Acyl carrier protein from bacteria poses an awkward chemical problem: it is small and rich in acidic side chains, with hydrophobic residues set among the charges. A binder has to cover the nonpolar surface without stranding the polar groups beside it.

Target sequence: MDRSQIYAKVAAIIANILKINEDTVTLDSSLESLGADSLNRVEFVIELEDAFGIEINDEDAEKLATVGQIVDYIERLVSAKQS

Starting antibody Fv: VH: QVQLQQSGPRLVRPSQTLSLTCAISGDSITSSDVYWSWIRQSPSRGLEWLGRTSVNRYGSDDYAVSVKSRITVNPDTSRNQFTLQLNSVTPEDTALYYCARVFDSFLRATDYIDYWGQGTLVTVSS VL: QSALTQPASVSGSPGQSITISCTGTSSDIRLLQLLSWYQQHPDKAPKVLLYEATKRPSGVSSRFSGSKSGNTASLTISGLQAEDQADYHCSSLDREEGQVFGGGTKLTVL

Modelled complex:
């Protein structure tokens, strides 16, 4: 799965949880800047883990502020899983 | 070690403004992975969250619906402290008031109170 | 109506295990993923015991453990000791009300 496919899935998940237009999501966006509350972030992490078959640990999550950082992180985990 | 030291009056008359201060040591009020909150406790309502602020977070101010029209929580970066102002108090506002630090990461919401102030008992009475 | 319901009191003898429940009134069980537990001794500020229903911060005894099932989170205290006599509060986030607390549970050690 390439980076653009990962981005497209991430953006769709965000738009669905926040009830916003997918086009407003950019790589520089953060969930907070898009209007997410804490419950939105819990749901987002669950949906990311399900969609990509990954586990996002607490240490890593603390450092992921932007959509671009999230996409890069997912790309690393998905690549490592395919070994 | 993080410590939250509260100060403010213990008696406030009805219709006046309740003002409390929370001084922070061992941390900066500008820390990006925390919120600074006020919580009160009374026998009739138990623990009740009032509101929060942060200097460096989007949507940093958020207030409980029950007090939203009367409350302000203000950071003071120069003194490394934050304040509670609750306007137009009534005897129903009599409670033990706590300031608190809430840890919350960017992506993963952890959202728990890791440090509490010592508490200030405020009586609203004539 | 209260979003989180706790029993008013529980009791146990030293060495026993006891469980305190916290039940949400919301149908969204994902809200329990943000649930935290606090211990409060008389005349003292609360202190966090657990967050995300089951996780222990550094410095909290392993005698405190948490679980969740359905719409209920549980705090279990094993090897009950006299100093465990305190009030225990659960807390979580409500989408409309913000941070909410249960009514609290008084634990008596007999």
């Amino acid at each position: 799965m390439d980076r653009s496919q990962i981005y497209a899935k991430v953006a769709a998940i965000i738009a669905n949880i926040l009830k916003i237009n997918e086009d407003t999501v950019t790589l520089d966006s953060s969930l907070e800047s898009l209007g997410a509350d804490s419950l939105n972030r819990v749901e987002f992490v669950i949906e990311l883990e399900d969609a990509f078959g990954i586990e996002i640990n607490d240490e890593d999550a603390e450092k992921l502020a932007t959509v671009g950082q999230i996409v890069d992180y997912i790309e690393r985990l998905v690549s490592a899983k395919q070994s | 070690q993080v410590q939250l030291q509260q100060s403010g009056p213990r008696l406030v008359r009805p219709s006046q403004t309740l003002s409390l201060t929370c001084a922070i040591s061992g941390d900066s009020i500008t820390s990006s992975d925390v919120y600074w909150s006020w919580i009160r406790q009374s026998p009739s309502r138990g623990l009740e969250w009032l509101g929060r602020t942060s200097v460096n977070r989007y949507g940093s101010d958020d207030y409980a619906v029950s007090v939203k029209s009367r409350i302000t929580v203000n950071p003071d970066t120069s003194r490394n402290q934050f304040t509670l102002q609750l306007n137009s108090v009534t005897p129903e506002d009599t409670a033990l008031y706590y300031c608190a630090r809430v840890f919350d990461s960017f992506l993963r919401a952890t959202d728990y109170i890791d440090y509490w102030g010592q508490g200030t008992l405020v009586t609203v009475s004539s | 109506q209260s979003a989180l319901t706790q029993p008013a009191s529980v009791s146990g003898s030293p060495g026993q295990s006891i469980t305190i429940s916290c039940t949400g009134t919301s149908s969204d069980i994902r809200l329990l993923q943000l649930l935290s537990w606090y211990q409060q001794h008389p005349d003292k500020a609360p202190k966090v015991l657990l967050y995300e229903a089951t996780k222990r911060p550094s410095g909290v005894s392993s005698r405190f453990s948490g679980s969740k099932s359905g719409n209920t989170a549980s705090l279990t205290i094993s090897g009950l000791q006299a100093e465990d006599q305190a009030d225990y509060h659960c807390s979580s986030l409500d989408r409309e009300e913000g941070q909410v607390f249960g009514g609290g549970t008084k634990l008596t050690v007999l």

Both the structures and the changes in binding were computed, and none was measured. Binder residues carry HC or LC, for heavy or light chain, and are numbered sequentially along each chain; unprefixed residues belong to the target. Each step was made on the best design so far, the parent.

## Step 1

Scoring placed HC D104E + LC L93Y far below the parent in predicted binding. HC D104 in CDR-H3 had formed a salt bridge with R41, while LC L93 in CDR-L3 grazed S38 and L39. The variant could not be placed reliably. Charge was conserved, so added length or bulk may have been responsible.

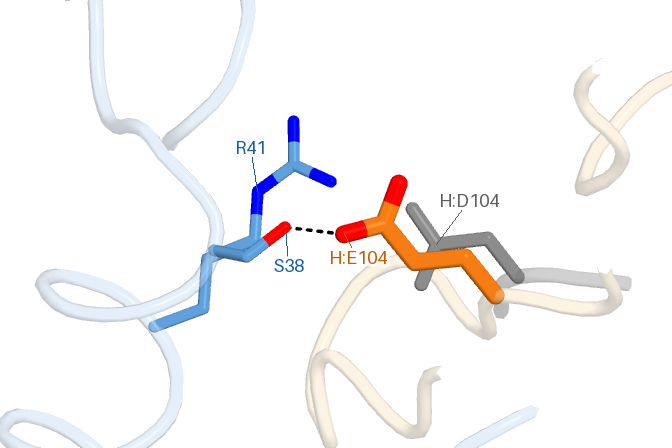
HC D104E beside S38 and R41, with the old side chain gray, the new one orange and target residues blue. The close-ups each come from a single predicted structure, whose polar contacts are dashed; a bond that most other predictions lack is treated as absent in the text.

## Step 2

With HC L107M + LC R30N in place, the binder was expected to bind worse. HC L107 had rested against F44, V45, A61, L64 and I70, and LC R30 in CDR-L1 had paired with E43 and touched I46. No dependable pose emerged, leaving altered packing and the lost positive charge both plausible causes.

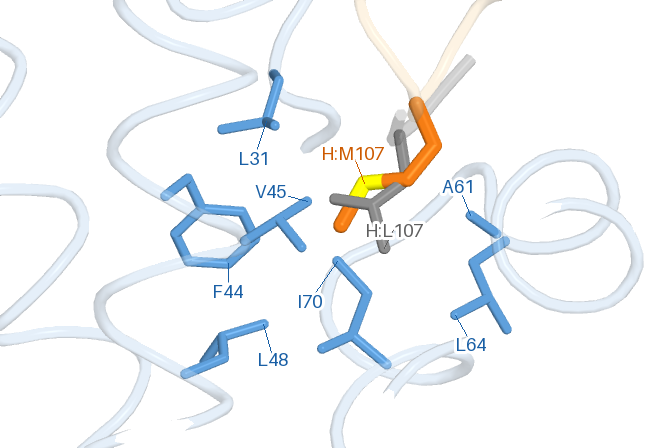
HC L107M among F44, V45, A61, L64 and I70.

## Step 3

Per the model, binding moved upward after HC L107F + LC Y51L + LC D94E, and this became the parent. The pose shifted: HC F107 left the leucine's hydrophobic partners, lay against E32 and A65, and made a backbone hydrogen bond to R41. HC D104 exchanged its R41 salt bridge for packing and hydrogen bonding with S38. HC R57 lost both its E32 salt bridge and its unfavorable closeness to R41, while HC D33 approached the like-charged E32.

Framework position LC 51 had no steady contact before or after, and LC 94 only brushed L39. The aromatic ring was therefore the likeliest driver, though it was not isolated.

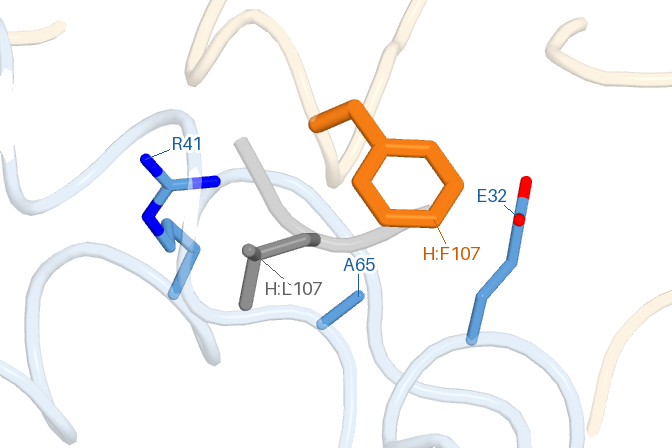
HC L107F near E32, R41 and A65, with the old binder laid onto the new pose.

## Step 4

In silico, HC R52W + LC L93E lowered affinity sharply. HC R52 in CDR-H2 had formed a salt bridge with D37, and LC L93 had packed against L39. The variant's pose was uncertain, but removing a countercharge and setting a carboxylate beside a leucine could both have hurt.

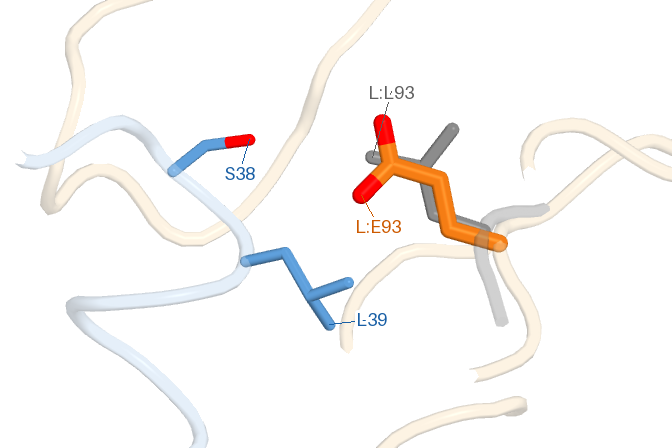
LC L93E near S38 and L39, with the variant laid onto the parent's pose.

## Step 5

Following HC D33S + HC Y58R + LC L34V, the binder was predicted to bind much more weakly. HC D33 had sat near E32, HC Y58 against G35, and LC L34 across S38, L39 and V42. No trustworthy pose resulted. Any relief of repulsion was perhaps outweighed by valine's shorter reach or the loss of the tyrosine ring.

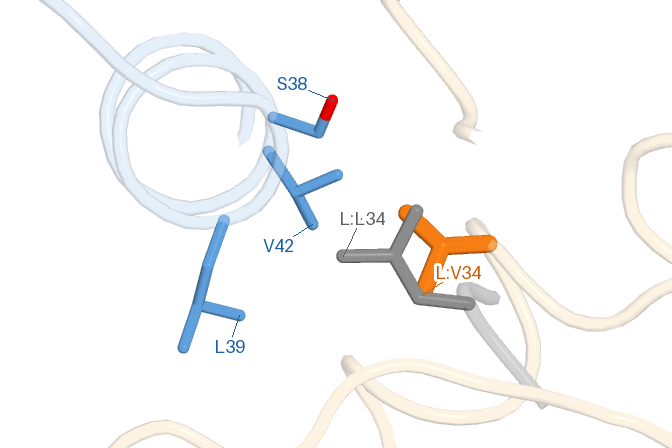
LC L34V beside S38, L39 and V42.

## Step 6

What HC F107L + LC E94D did was greatly reduce predicted binding. These reversions left only LC Y51L from step 3, and the pose became uncertain. Since LC E94 had scarcely reached L39, losing the ring against E32 and A65 seemed the likelier cause.

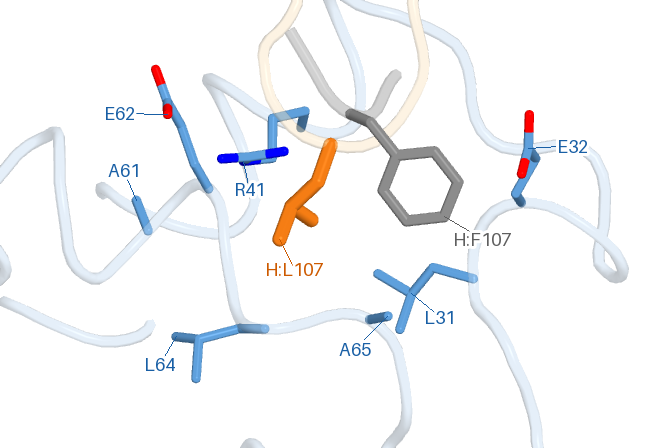
HC F107L near E32, R41 and A65, with the variant laid onto the parent's pose.

## Step 7

The calculation put HC F106E + LC R30K + LC L34E far below the parent. HC F106 had nestled against target L31, A36, D37 and R41, LC R30 against V42 and I46, and LC L34 against S38, L39 and V42. The variant had no reliable placement. Turning hydrophobic contacts into carboxylates facing an acidic protein probably cost both packing and electrostatic fit.

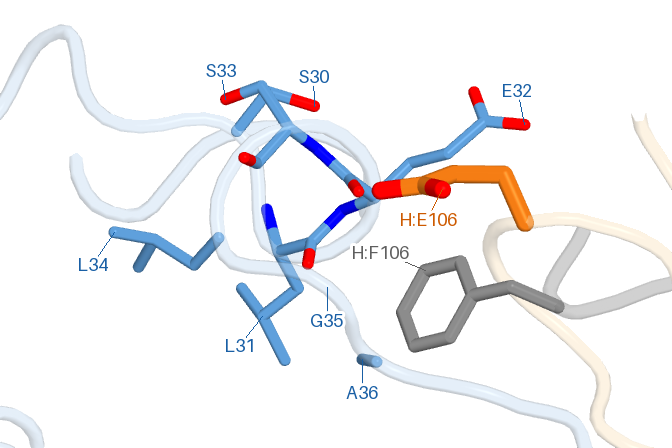
HC F106E near target L31, E32 and A36, with the variant laid onto the parent's pose.

## Step 8

Carrying HC Y35N + HC R108D, the modelled binder plausibly bound worse. HC Y35 in CDR-H1 had hydrogen bonded to D37, whereas the shorter asparagine made no steady contact. HC 108 only skimmed R41 with either charge, and HC D104 stopped packing against S38. The missing hydrogen bond offered the simplest explanation, although added negative charge may have contributed.

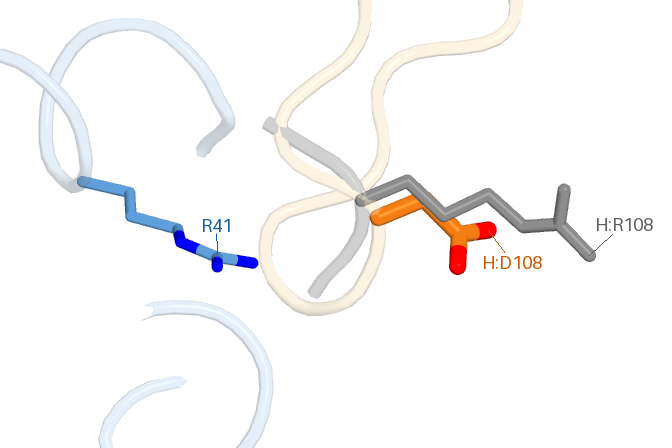
HC R108D beside R41.

## Step 9

Modelled binding moved steeply downward after HC R57H + HC D104N. HC R57 had only grazed D37, but HC D104, despite lying near that acid, had hydrogen bonded to the side chain and backbone of S38. The new pose was unresolved; an amide may accept those bonds less well than a carboxylate.

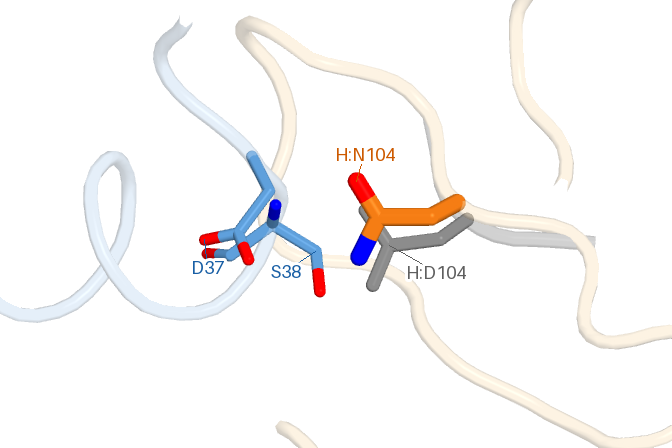
HC D104N near D37 and S38, with the variant laid onto the parent's pose.

## Step 10

By computation, HC R57Y + HC D104N lowered affinity greatly. A different ring at HC 57 again gave no convincing pose. Suspicion fell on the shared replacement at the S38 contact, although both variants also removed the arginine near D37.

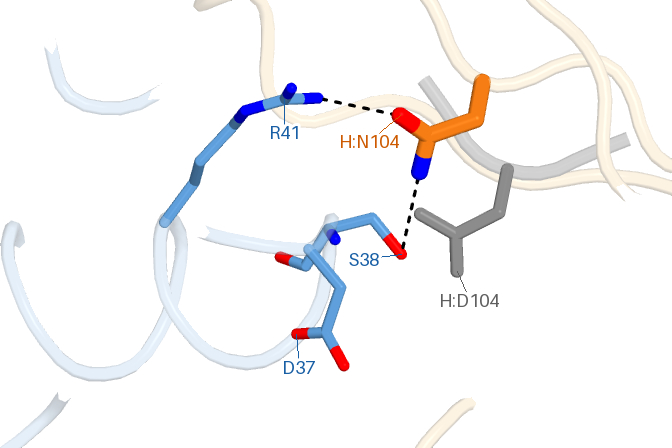
HC D104N beside D37, S38 and R41.

## Step 11

Following HC S105R + HC F106L + HC D111K, predicted binding was far weaker. HC S105 and HC D111 had lightly touched S38, while HC F106 had combined broad packing with a backbone hydrogen bond to R41. The pose could not be settled. Losing the ring, or crowding long cations into CDR-H3 near R41, might have disrupted the loop's fit.

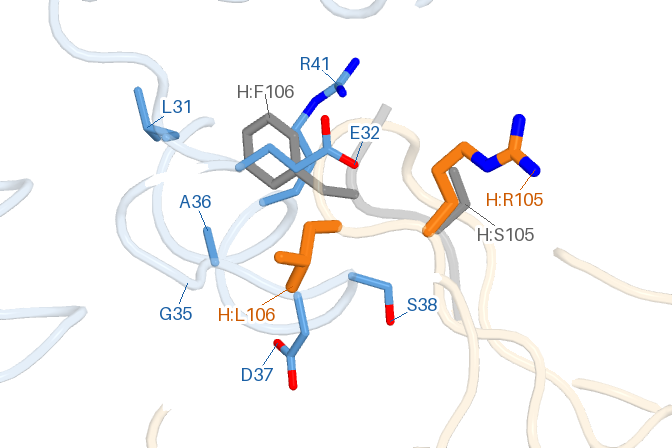
HC F106L + HC S105R near target L31, A36, D37, S38 and R41, with the variant laid onto the parent's pose.

## Step 12

The effect of HC S105N + HC F107H was a large boost in predicted binding, and both were carried forward. HC H107 kept the backbone hydrogen bond to R41 and hydrogen bonded to E32, where phenylalanine had merely packed. HC N105 still only grazed S38, and LC R30 gained a salt bridge with D50. A ring able to donate a hydrogen bond plausibly suited the carboxylate better, though neither replacement was tested alone.

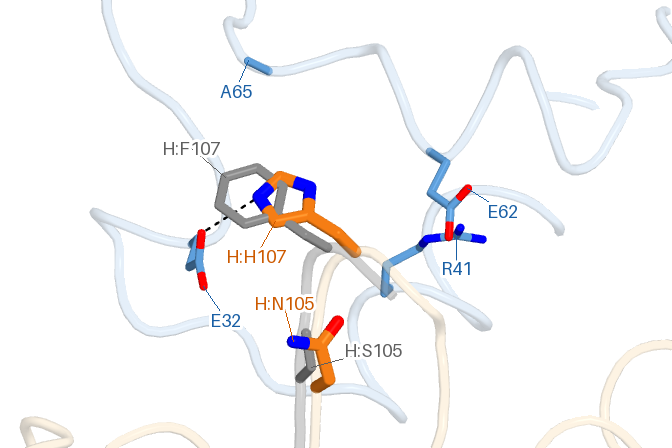
HC F107H + HC S105N with E32, R41, E62 and A65.

## Step 13

Scoring placed HC R57L + LC L93N below the parent in predicted binding. HC 57 lost its marginal contact with D37, and LC N93 still packed against L39. An amide is a poorer partner for leucine, which, with the lost positive charge, may explain the decline.

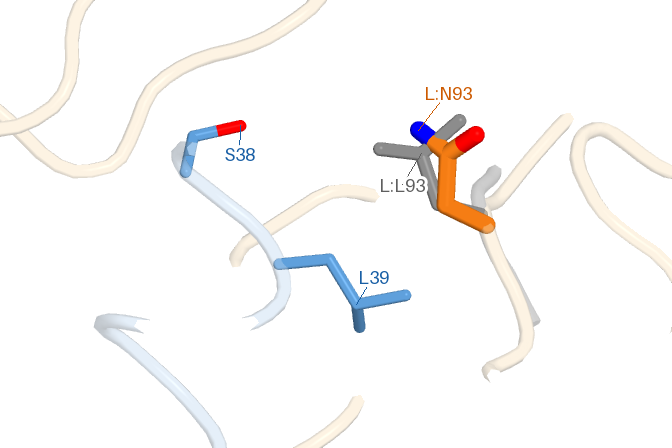
LC L93N beside S38 and L39.

## Step 14

With HC D111S + LC E94D in place, the binder was expected to bind better, and it became the parent. HC 111 grazed S38 and LC 94 grazed L39 both before and after, so the contacts did not explain the gain. Shedding a negative charge near an acidic target was one possibility.

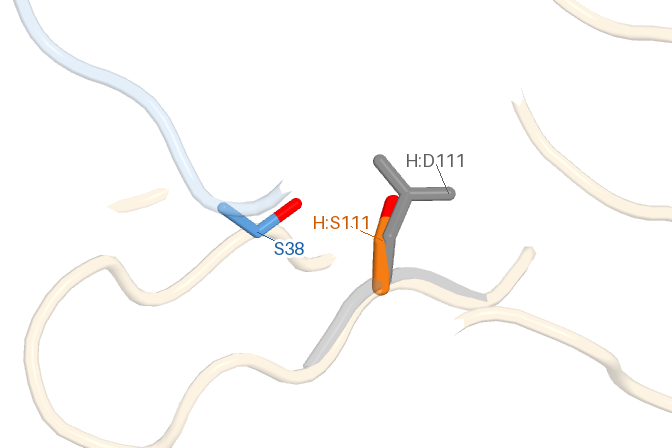
HC D111S beside S38.

## Step 15

Per the model, binding after LC Q33I + LC L34W moved far downward. LC I33 kept the V42 contact, and LC W34 retained its packing while adding a hydrogen bond to S38. However, LC R30 lost its salt bridges with E49 and D50, and LC L31 left I46. The bulky indole may have displaced the rest of CDR-L1.

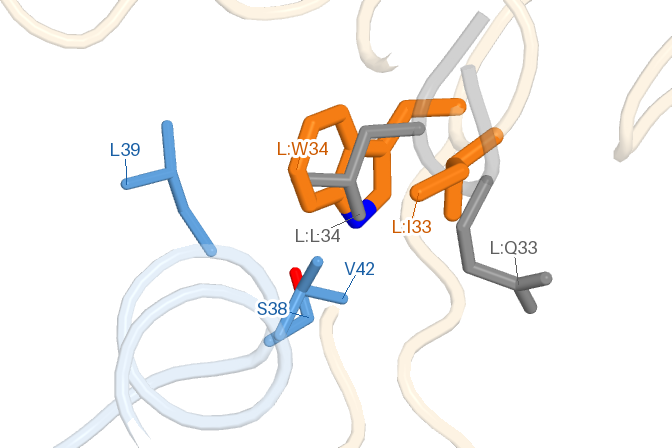
LC L34W + LC Q33I against S38, L39 and V42.

## Step 16

In silico, HC S111M + LC L31F + LC L34F lowered affinity severely. HC M111 reached D37, LC F31 added L39 and V42 to its I46 contact, LC F34 kept the leucine's partners, and LC D28 met I46. Meanwhile HC H107 lost a hydrogen bond to the E62 backbone, and packing disappeared between HC D104 and S38 and between HC A109 and R41. The added bulk apparently unseated CDR-H3.

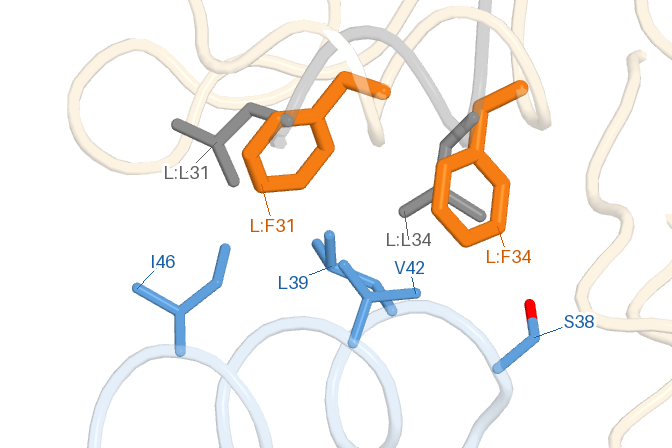
LC L34F + LC L31F against S38, L39, V42 and I46.

## Step 17

Following LC R30P + LC R95T + LC E96D, the binder was predicted to bind more weakly. LC P30 gave up the I46 packing and the salt bridges with E49 and D50. LC T95 offered E43 a hydrogen bond in place of a salt bridge, and LC 96 remained without steady contact. Losing the charge pairs was the probable cost.

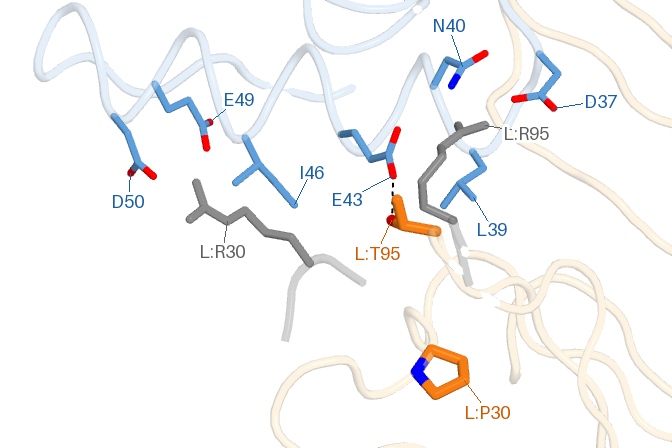
LC R95T + LC R30P with E43, I46, E49 and D50.

## What the predictions favored

The best design came from step 14 and was predicted to bind far better than the start, with a confidently modelled interface. It differed by HC S105N + HC L107H + HC D111S + LC Y51L.

Final Fv: VH: QVQLQQSGPRLVRPSQTLSLTCAISGDSITSSDVYWSWIRQSPSRGLEWLGRTSVNRYGSDDYAVSVKSRITVNPDTSRNQFTLQLNSVTPEDTALYYCARVFDNFHRATSYIDYWGQGTLVTVSS VL: QSALTQPASVSGSPGQSITISCTGTSSDIRLLQLLSWYQQHPDKAPKVLLLEATKRPSGVSSRFSGSKSGNTASLTISGLQAEDQADYHCSSLDREEGQVFGGGTKLTVL

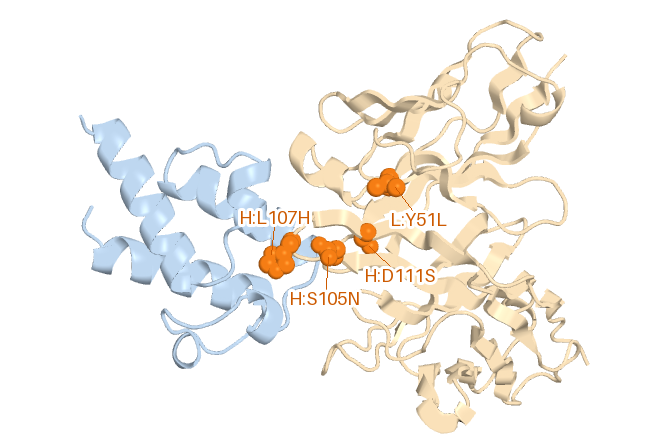
The whole final complex, with the target pale blue, the binder pale orange and side chains that differ from the start as orange spheres.

Because replacements came in groups, preferences at single positions remained inferences. In CDR-H3, the predictions favored aspartate at HC 104 to hydrogen bond with S38, phenylalanine at HC 106 to pack between target L31 and R41, and histidine at HC 107 to bond with E32 and the E62 backbone. A small, neutral side chain suited HC 111.

Around that core, they favored answering the target's acids with donors and cations: HC Y35 and HC R52 for D37, HC R108 for E62, LC R95 for E43, and LC R30 for E49 and D50. The helical patch of L39, V42 and I46 was best covered by leucines at LC 31, LC 34 and LC 93. The changes to avoid were putting carboxylates at hydrophobic contacts, removing paired arginines, and adding bulky rings to CDR-L1, where local gains came with losses elsewhere in the interface.